The target is a MoaD/ThiS family protein from Flavobacterium.

Target sequence: MIIKCSVKYYGIISDIVQMDTDVAEFNSFVPTLNDVKLVLEKAYPDIKEVDYLFAVNHKLVSDLTLELKQNDEIALLPAFSGG

Starting nanobody (VHH), numbered sequentially along the chain: AVQLQASGGGFVQPGGSLRLSCAASGFTVSDYAMGWFRQAPGKEREFVSAIRWSGGSTYYADSVKGRFTISRDNSKNTVYLQMNSLRAEDTATYYCARQDDRARFRGFNEGLYPVWGQGTQVTVSS

This is the structural model for those sequences.
Amino acid sequence: MIIKCSVKYYGIISDIVQMDTDVAEFNSFVPTLNDVKLVLEKAYPDIKEVDYLFAVNHKLVSDLTLELKQNDEIALLPAFSGG
Amino acid sequence: AVQLQASGGGFVQPGGSLRLSCAASGFTVSDYAMGWFRQAPGKEREFVSAIRWSGGSTYYADSVKGRFTISRDNSKNTVYLQMNSLRAEDTATYYCARQDDRARFRGFNEGLYPVWGQGTQVTVSS
């Protein structure tokens, strides 16, 4: 079974990757948020220079061991100073 | 022993056609997103085209849309790039590449492709 998730890039992250959205497909029955982080930071090293956060289905997530499910939406968001 | 072998380059006049081949070993091309990139002398490597594993969806850089066609032949484990209406600005070394096996993305940045073949030279000149 292949799990598919949508990926959305916001703010300067979108500028670095030169797109707003993508689709991630996984070879694992139990893909994690860390799987996404590792691939994207290797592909787009400049995003490591940005303070950014992950959200999954519109909720901020700091736990990279979070298991991803079919049709999850993963967002990469620049951190706001002041809010 | 994952390997990609790009071939089919050569000299061609403007308006001409070439077909590039990317023979793969050590993995099945239909299981991965595969892409073509090119690099002209003194330029950064740039995305040309990609084909996805499922459904065979194809993607093209704006500069090649309507002129280039990516395809694959699963029986030969080979990806092709048919290049028509070639222009001088298409002159480059062309590389085929495979995306990461952990997660596969539609994105076209070369960093999403950890496995690369040796290049094949395409020269378009009158």
């Amino acid at each position: 079974m292949i799990i598919k998730c949508s990926v959305k890039y916001y703010g300067i992250i979108s500028d670095i990757v030169q797109m707003d959205t993508d689709v991630a497909e996984f070879n694992s029955f139990v893909p994690t948020l860390n799987d996404v982080k590792l691939v994207l930071e290797k592909a787009y090293p400049d995003i490591k220079e940005v303070d950014y956060l992950f959200a999954v289905n519109h909720k901020l997530v700091s736990d990279l061991t979070l298991e991803l499910k079919q049709n999850d939406e993963i967002a990469l968001l620049p951190a706001f100073s002041g809010g | 022993a994952v390997q990609l072998q790009a071939s089919g380059g050569g000299f061609v006049q403007p308006g001409g056609s070439l077909r590039l081949s990317c023979a793969a070993s050590g993995f099945t091309v239909s299981d991965y997103a595969m892409g073509w990139f090119r690099q002209a002398p003194g330029k950064e490597r740039e995305f040309v085209s990609a084909i996805r594993w499922s459904g065979g969806s194809t993607y093209y850089a704006d500069s090649v849309k309507g002129r280039f066609t990516i395809s694959r032949d699963n029986s030969k484990n080979t990806v092709y790039l048919q290049m028509n209406s070639l222009r001088a600005e298409d002159t480059a070394t062309y590389y085929c590449a495979r995306q990461d096996d952990r997660a596969r993305f539609r994105g076209f940045n070369e960093g999403l492709y950890p496995v690369w073949g040796q290049g094949t030279q395409v020269t378009v000149s009158s």

All structures and binding outcomes here come from computational prediction, not from measurement.

The first design puts leucine in place of Arg106, in the nanobody's CDR3. The starting nanobody has no reliable placement on the target, so the arginine has no contacts to assign. The mutation is expected to hurt, and the start remains the working design. The leucine version cannot be placed reliably either, which leaves the loss of a charged, water-friendly side chain as only a possible cause.

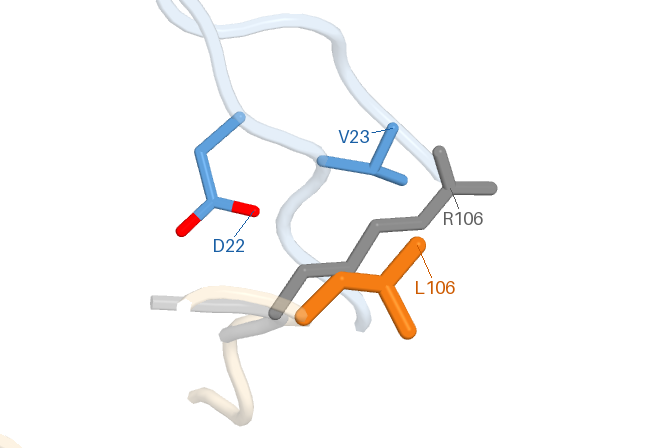
Leucine (orange) in place of Arg106 (gray), with the target's Asp22 and Val23 in blue. Only one of the repeated predictions is pictured each time, with dashes for its possible hydrogen bonds; only those that persist from model to model count as bonds in the text.

Next comes arginine in place of Phe105, the neighboring CDR3 residue, whose partners are likewise undefined. This is predicted to be deleterious and is not kept. The binding mode stays uncertain, but trading an aromatic ring for a charge may remove hydrophobic surface that the loop needs.

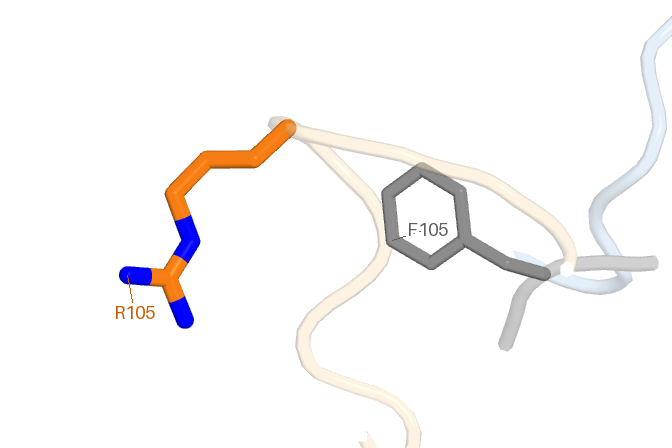
Arginine in place of Phe105, with the old binder overlaid on the new pose and no target residue near enough to draw.

Another design has histidine in place of Phe105, again with no established contacts for the original ring. Compared with the start, it is expected to hurt. No trustworthy interface emerges. Histidine keeps a flat ring but is smaller and more polar, so together with the arginine result it hints that hydrophobicity matters here.

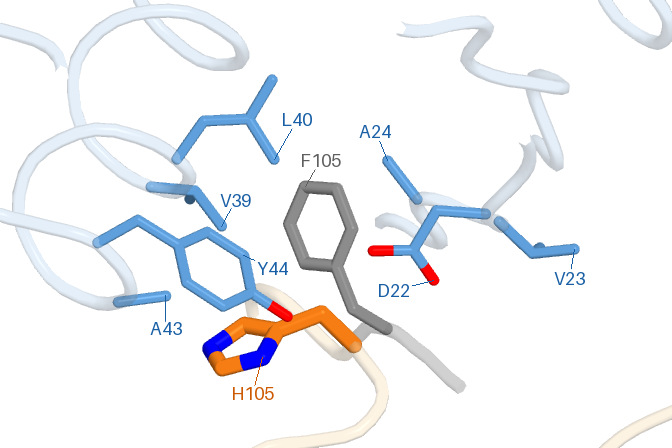
Histidine in place of Phe105, with target residues including Ala24, Val39, Leu40 and Tyr44.

Histidine in place of Ala103 enlarges a small CDR3 side chain whose surroundings are unresolved. The prediction is deleterious, so alanine stays. The complex remains ill defined, and either the added bulk or the added polarity could be responsible.

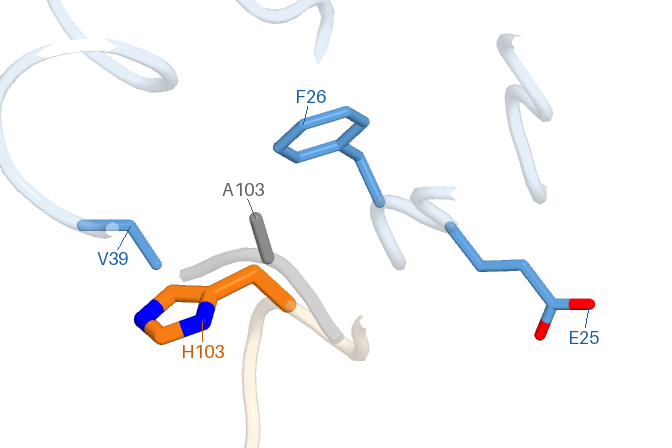
Histidine in place of Ala103, with the target's Glu25, Phe26 and Val39.

With methionine in place of Gly107, a CDR3 position with no side chain and no assignable partner gets a long hydrophobic one. The change is expected to hurt and is dropped. There are still no dependable contacts to read. Glycine allows backbone angles that other residues find costly, and the loop may need that freedom.

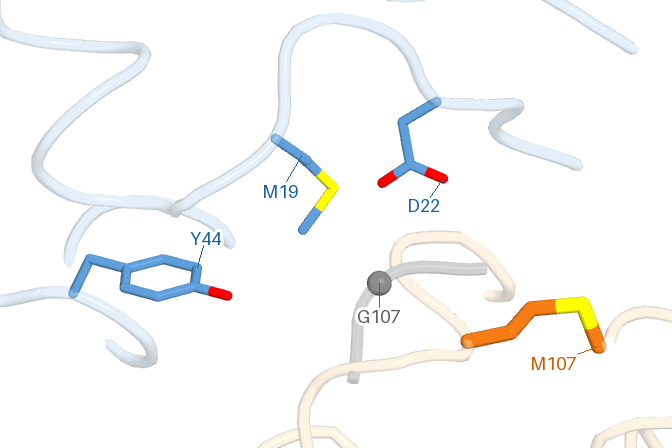
Methionine in place of Gly107, with the target's Met19, Asp22 and Tyr44.

The following design has lysine in place of Arg106, whose contacts in the start are unknown. This one is predicted to be neutral, and the working design keeps its arginine. Although the nanobody's position is no clearer, lysine is tolerated where leucine is not, suggesting a preference for a long, positively charged side chain.

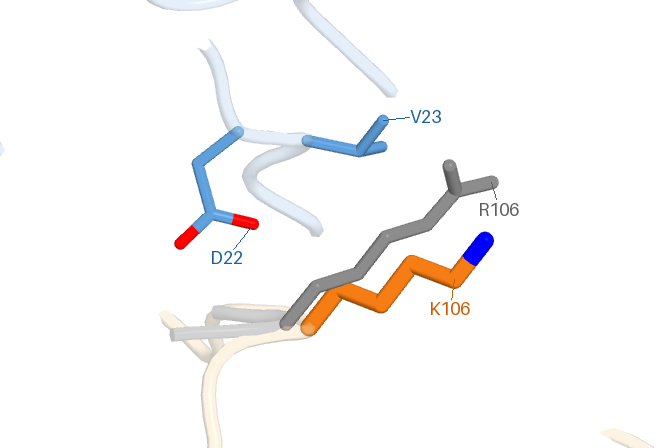
Lysine in place of Arg106, with the target's Asp22 and Val23.

Phenylalanine in place of Arg106 brings an aromatic ring to the same unresolved site. It is predicted to be deleterious and is left behind. The placement is again unreliable, but the series is consistent: both hydrophobic replacements lose ground and the cationic one does not, so charge or polarity probably counts for more than bulk.

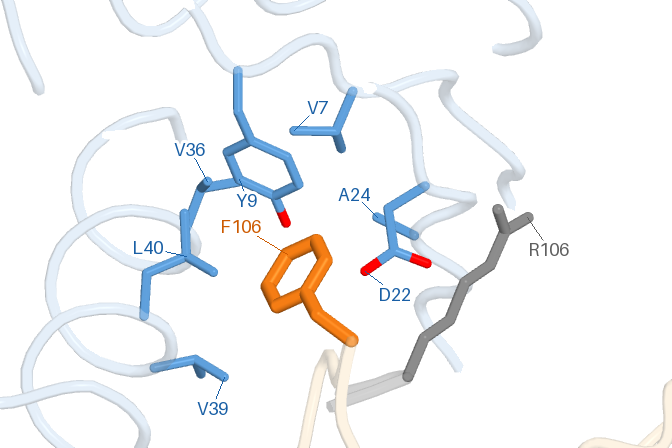
Phenylalanine in place of Arg106, with the old binder overlaid on the new pose and target residues including Tyr9, Asp22 and Leu40.

Over in CDR2, aspartate goes in place of Gly55, which also has no defined partner in the start. The mutation is expected to help a great deal, and this becomes the working design. The nanobody now has a placement clear enough to interpret, yet Asp55 makes no consistent contact with the target, so direct contacts do not explain the gain. The aspartate may restrict the shape of CDR2 or improve longer-range electrostatics.

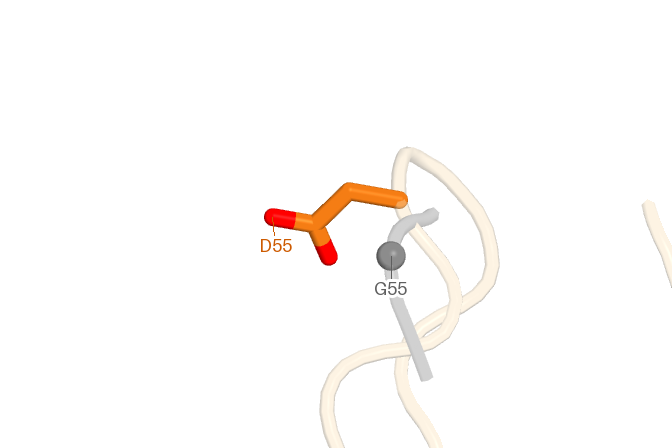
Aspartate in place of Gly55, with no target residue near enough to draw.

On that background comes glycine in place of Trp53. This CDR2 tryptophan lies against the target's Ile2 and Asn27 and hydrogen bonds to its Glu25. Removing it is expected to hurt, so the working design is unchanged. Gly53 has no lasting contact, while the binder's Asp55 gains a salt bridge to the target's Lys4 and also comes close to the negative charge of target Glu25. The new ion pair apparently does not make up for the lost ring and the possible repulsion.

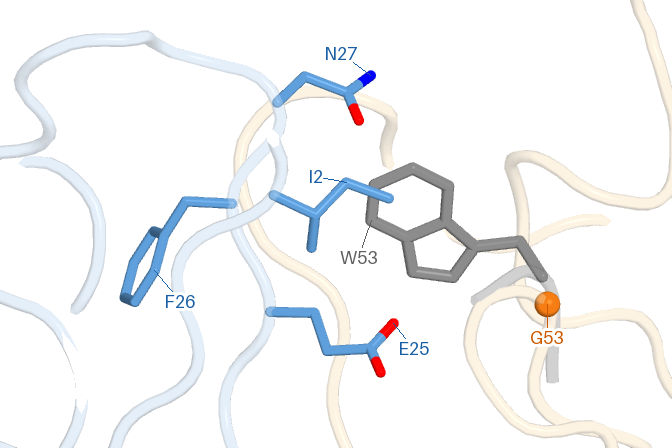
Glycine in place of Trp53, with the target's Ile2, Glu25, Phe26 and Asn27.

The next design combines glycine in place of Trp53 with glutamate in place of Pro114. The tryptophan meets the target's Ile2, Glu25 and Asn27 as before, and the proline, in CDR3, only grazes target Lys42. The pair is predicted to be beneficial, and both mutations enter the working design.

Gly53 just brushes target Glu25, and Glu114 still only grazes target Lys42. The binder's Arg52 now rests on target Val23, and its Asp55 again pairs with target Lys4 while sitting near Glu25. Since Gly53 alone is unfavorable, the comparison credits Glu114, at least alongside that glycine. Its slight contact does not show why, though a loose attraction to the lysine or release of proline's backbone constraint is plausible.

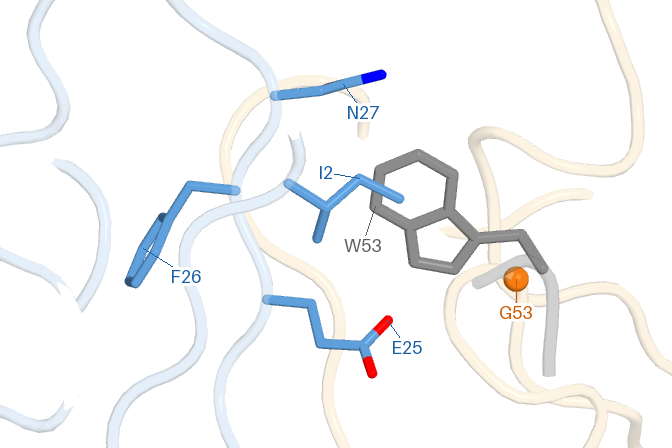
Glycine in place of Trp53 in the double mutant, with the target's Ile2, Glu25, Phe26 and Asn27.

Leucine in place of Ala103 alters a methyl group that now nestles against the target's Phe26, on a strand, and Val39, on a helix. The result is predicted to be strongly deleterious, and alanine is retained. With leucine, the nanobody no longer has a well-defined position. Hydrophobic leucine and the more polar histidine both do worse here, so the likeliest problem is lack of room.

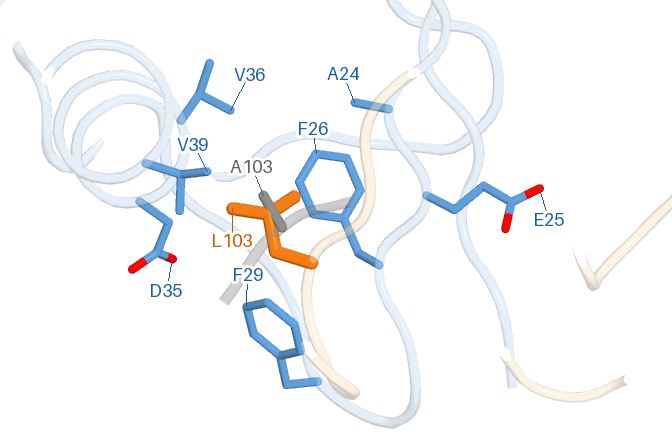
Leucine in place of Ala103, with target residues including Phe26, Asp35, Val36 and Val39.

One residue along, glutamine goes in place of Arg104. The arginine lies along the target's Glu25, shares a main-chain hydrogen bond with it, and also hydrogen bonds to target Asn27. This mutation is expected to help greatly and is carried forward. Gln104 keeps both the backbone pairing and a hydrogen bond to Asn27, but loses the packing against Glu25. No added contact accounts for so large a gain. Perhaps a shorter, neutral side chain supplies the same hydrogen bonding at a lower cost in desolvation and flexibility.

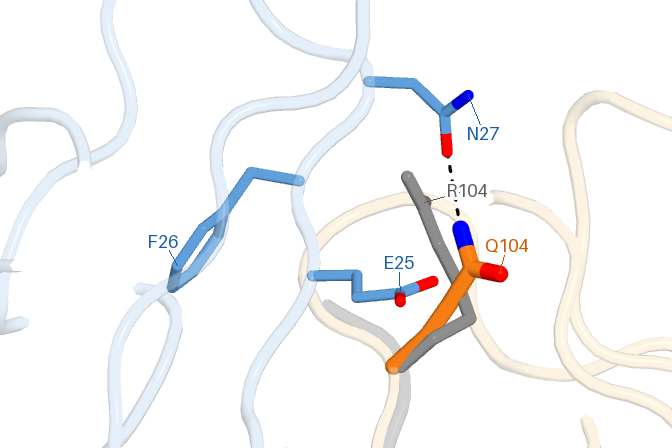
Glutamine in place of Arg104, with the target's Glu25, Phe26 and Asn27.

In CDR1, tyrosine in place of Ser30 enlarges a residue that only skims the target's Ile2. The predicted effect is neutral, so serine stays. Tyrosine makes the same marginal contact, which suggests a rim position where the extra ring finds little to cover.

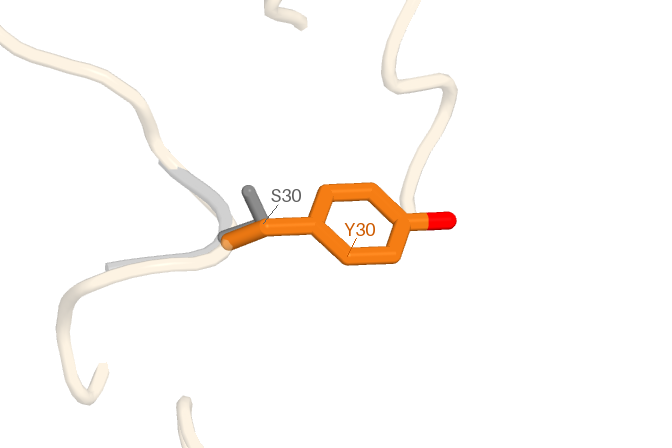
Tyrosine in place of Ser30, with no target residue near enough to draw.

Back in CDR3, tyrosine goes in place of Asn109, which sits against the target's Ala43 and Tyr44 where the helix gives way to a loop. This is expected to hurt and is not adopted. Tyr109 meets the same residues, and the binder's Arg52 picks up a hydrogen bond to the backbone of target Val23. These contacts leave the loss unexplained, although a compact amide may suit this part of CDR3 better than a large ring.

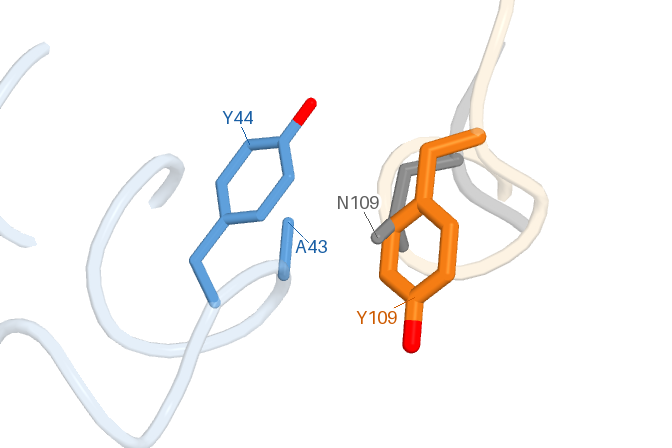
Tyrosine in place of Asn109, with the target's Ala43 and Tyr44.

Another CDR3 design pairs glutamine in place of Gly111 with valine in place of Leu112. The glycine lightly touches the target's Lys42 and Ala43, and the leucine leans on that same alanine. Together the mutations are predicted to be deleterious, and neither is kept. Gln111 now presses against target Ala43, while the shorter Val112 hardly reaches it. Lost leucine packing or lost glycine flexibility could be the cause, but neither mutation is tested alone.

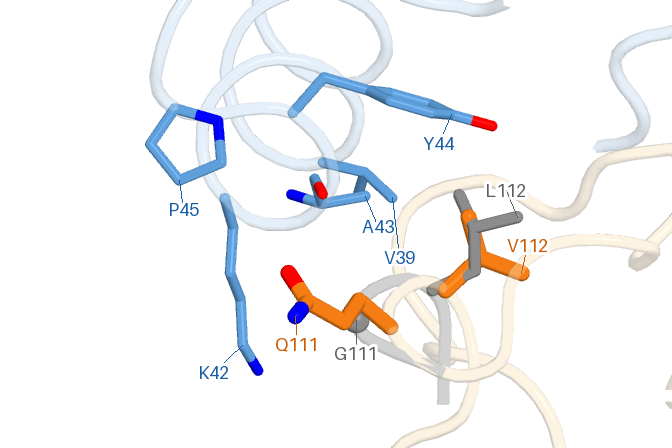
Glutamine in place of Gly111 and valine in place of Leu112, with target residues including Lys42, Ala43 and Tyr44.

Arginine in place of Phe105 is then tried on the current working design. Here the ring contacts the target's Asp22 and Ala24 on the strand, and Val36, Val39 and Leu40 on the helix. The swap is expected to hurt badly, so phenylalanine remains. The arginine version has no reliable binding mode, probably because a charged group is costly to bury in this mostly hydrophobic groove, even with an aspartate at its edge. That reading also fits the earlier arginine and histidine designs at this position.

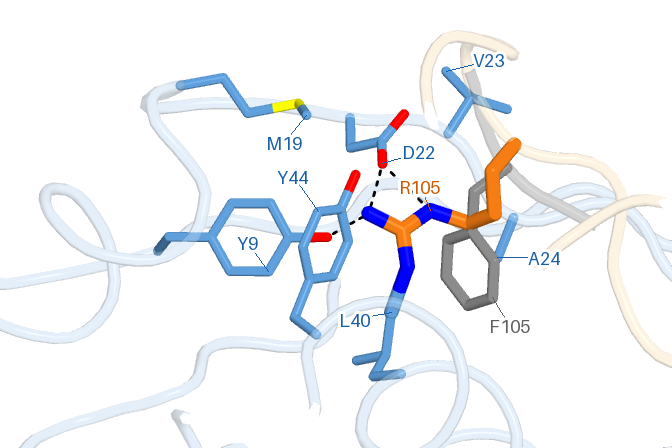
Arginine in place of Phe105, with target residues including Asp22, Ala24, Leu40 and Tyr44.

Valine in place of Asp31 changes a CDR1 residue that hydrogen bonds through its backbone to the target's Asn27. It is predicted to be neutral, and aspartate is retained. Val31 makes the same bond, as one might expect of an interaction that does not use the side chain.

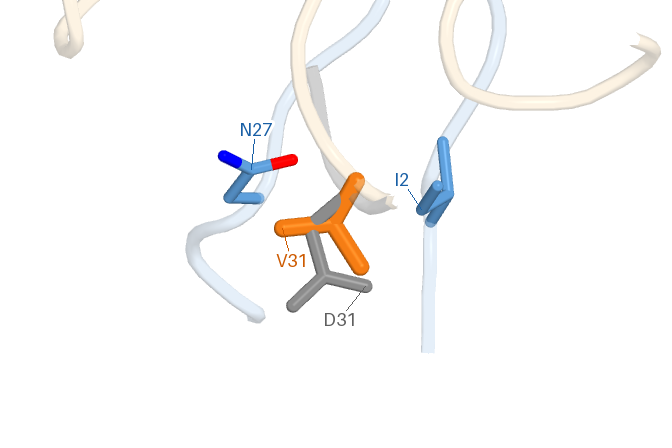
Valine in place of Asp31, with the target's Ile2 and Asn27.

The best design overall has glycine in place of Trp53, aspartate in place of Gly55, glutamine in place of Arg104 and glutamate in place of Pro114. Together they are predicted to be strongly beneficial relative to the start, and the interface is modelled with confidence.

Final sequence: AVQLQASGGGFVQPGGSLRLSCAASGFTVSDYAMGWFRQAPGKEREFVSAIRGSDGSTYYADSVKGRFTISRDNSKNTVYLQMNSLRAEDTATYYCARQDDRAQFRGFNEGLYEVWGQGTQVTVSS

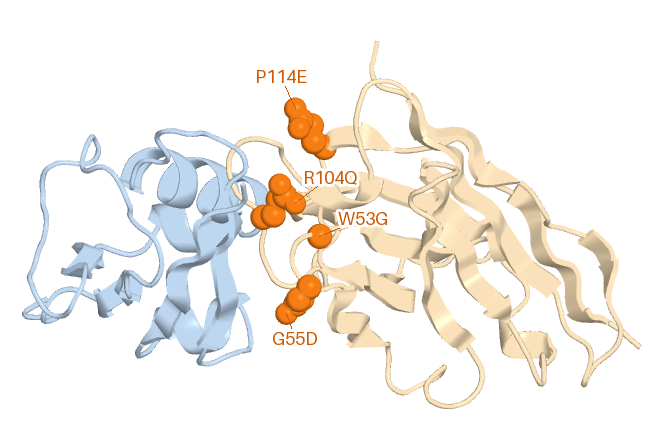
The whole final complex, with the target in pale blue, the binder in pale orange and the side chains that differ from the start as orange spheres.

Against this target, the predictions favor a CDR3 that fits the hydrophobic groove between the target's strand at Asp22 to Phe26 and its helix at Asp35 to Ala43. The binder's Phe105 supplies a nonpolar ring there, and Ala103 a side chain small enough to sit against target Phe26 and Val39. Between them, position 104 pairs its backbone with target Glu25 and hydrogen bonds to target Asn27, with glutamine much preferred to arginine. Binder position 106, beside target Asp22, appears to suit arginine or lysine, although that comparison comes from designs with uncertain placement.

Around this core, the modelled interface relies on complementary charges: the binder's Arg52 with target Glu25, its Asp55 with target Lys4, and its Asp100 with target Lys42. Of these binder positions, only 55 is varied, and aspartate is favored there even before its salt bridge appears. The binder's Ser54 adds a hydrogen bond to target Glu25, and its Asn109 and Leu112 cover the end of the target helix. Glutamate is favored over proline at binder position 114 when Gly53 is present, while positions 30 and 31 tolerate the replacements tried.

On the binder, the predictions argue against extra bulk at 103, polar or charged residues at 105, hydrophobic ones at 106, methionine at 107, tyrosine at 109, the Gln111 and Val112 pair, and removing Trp53 on its own.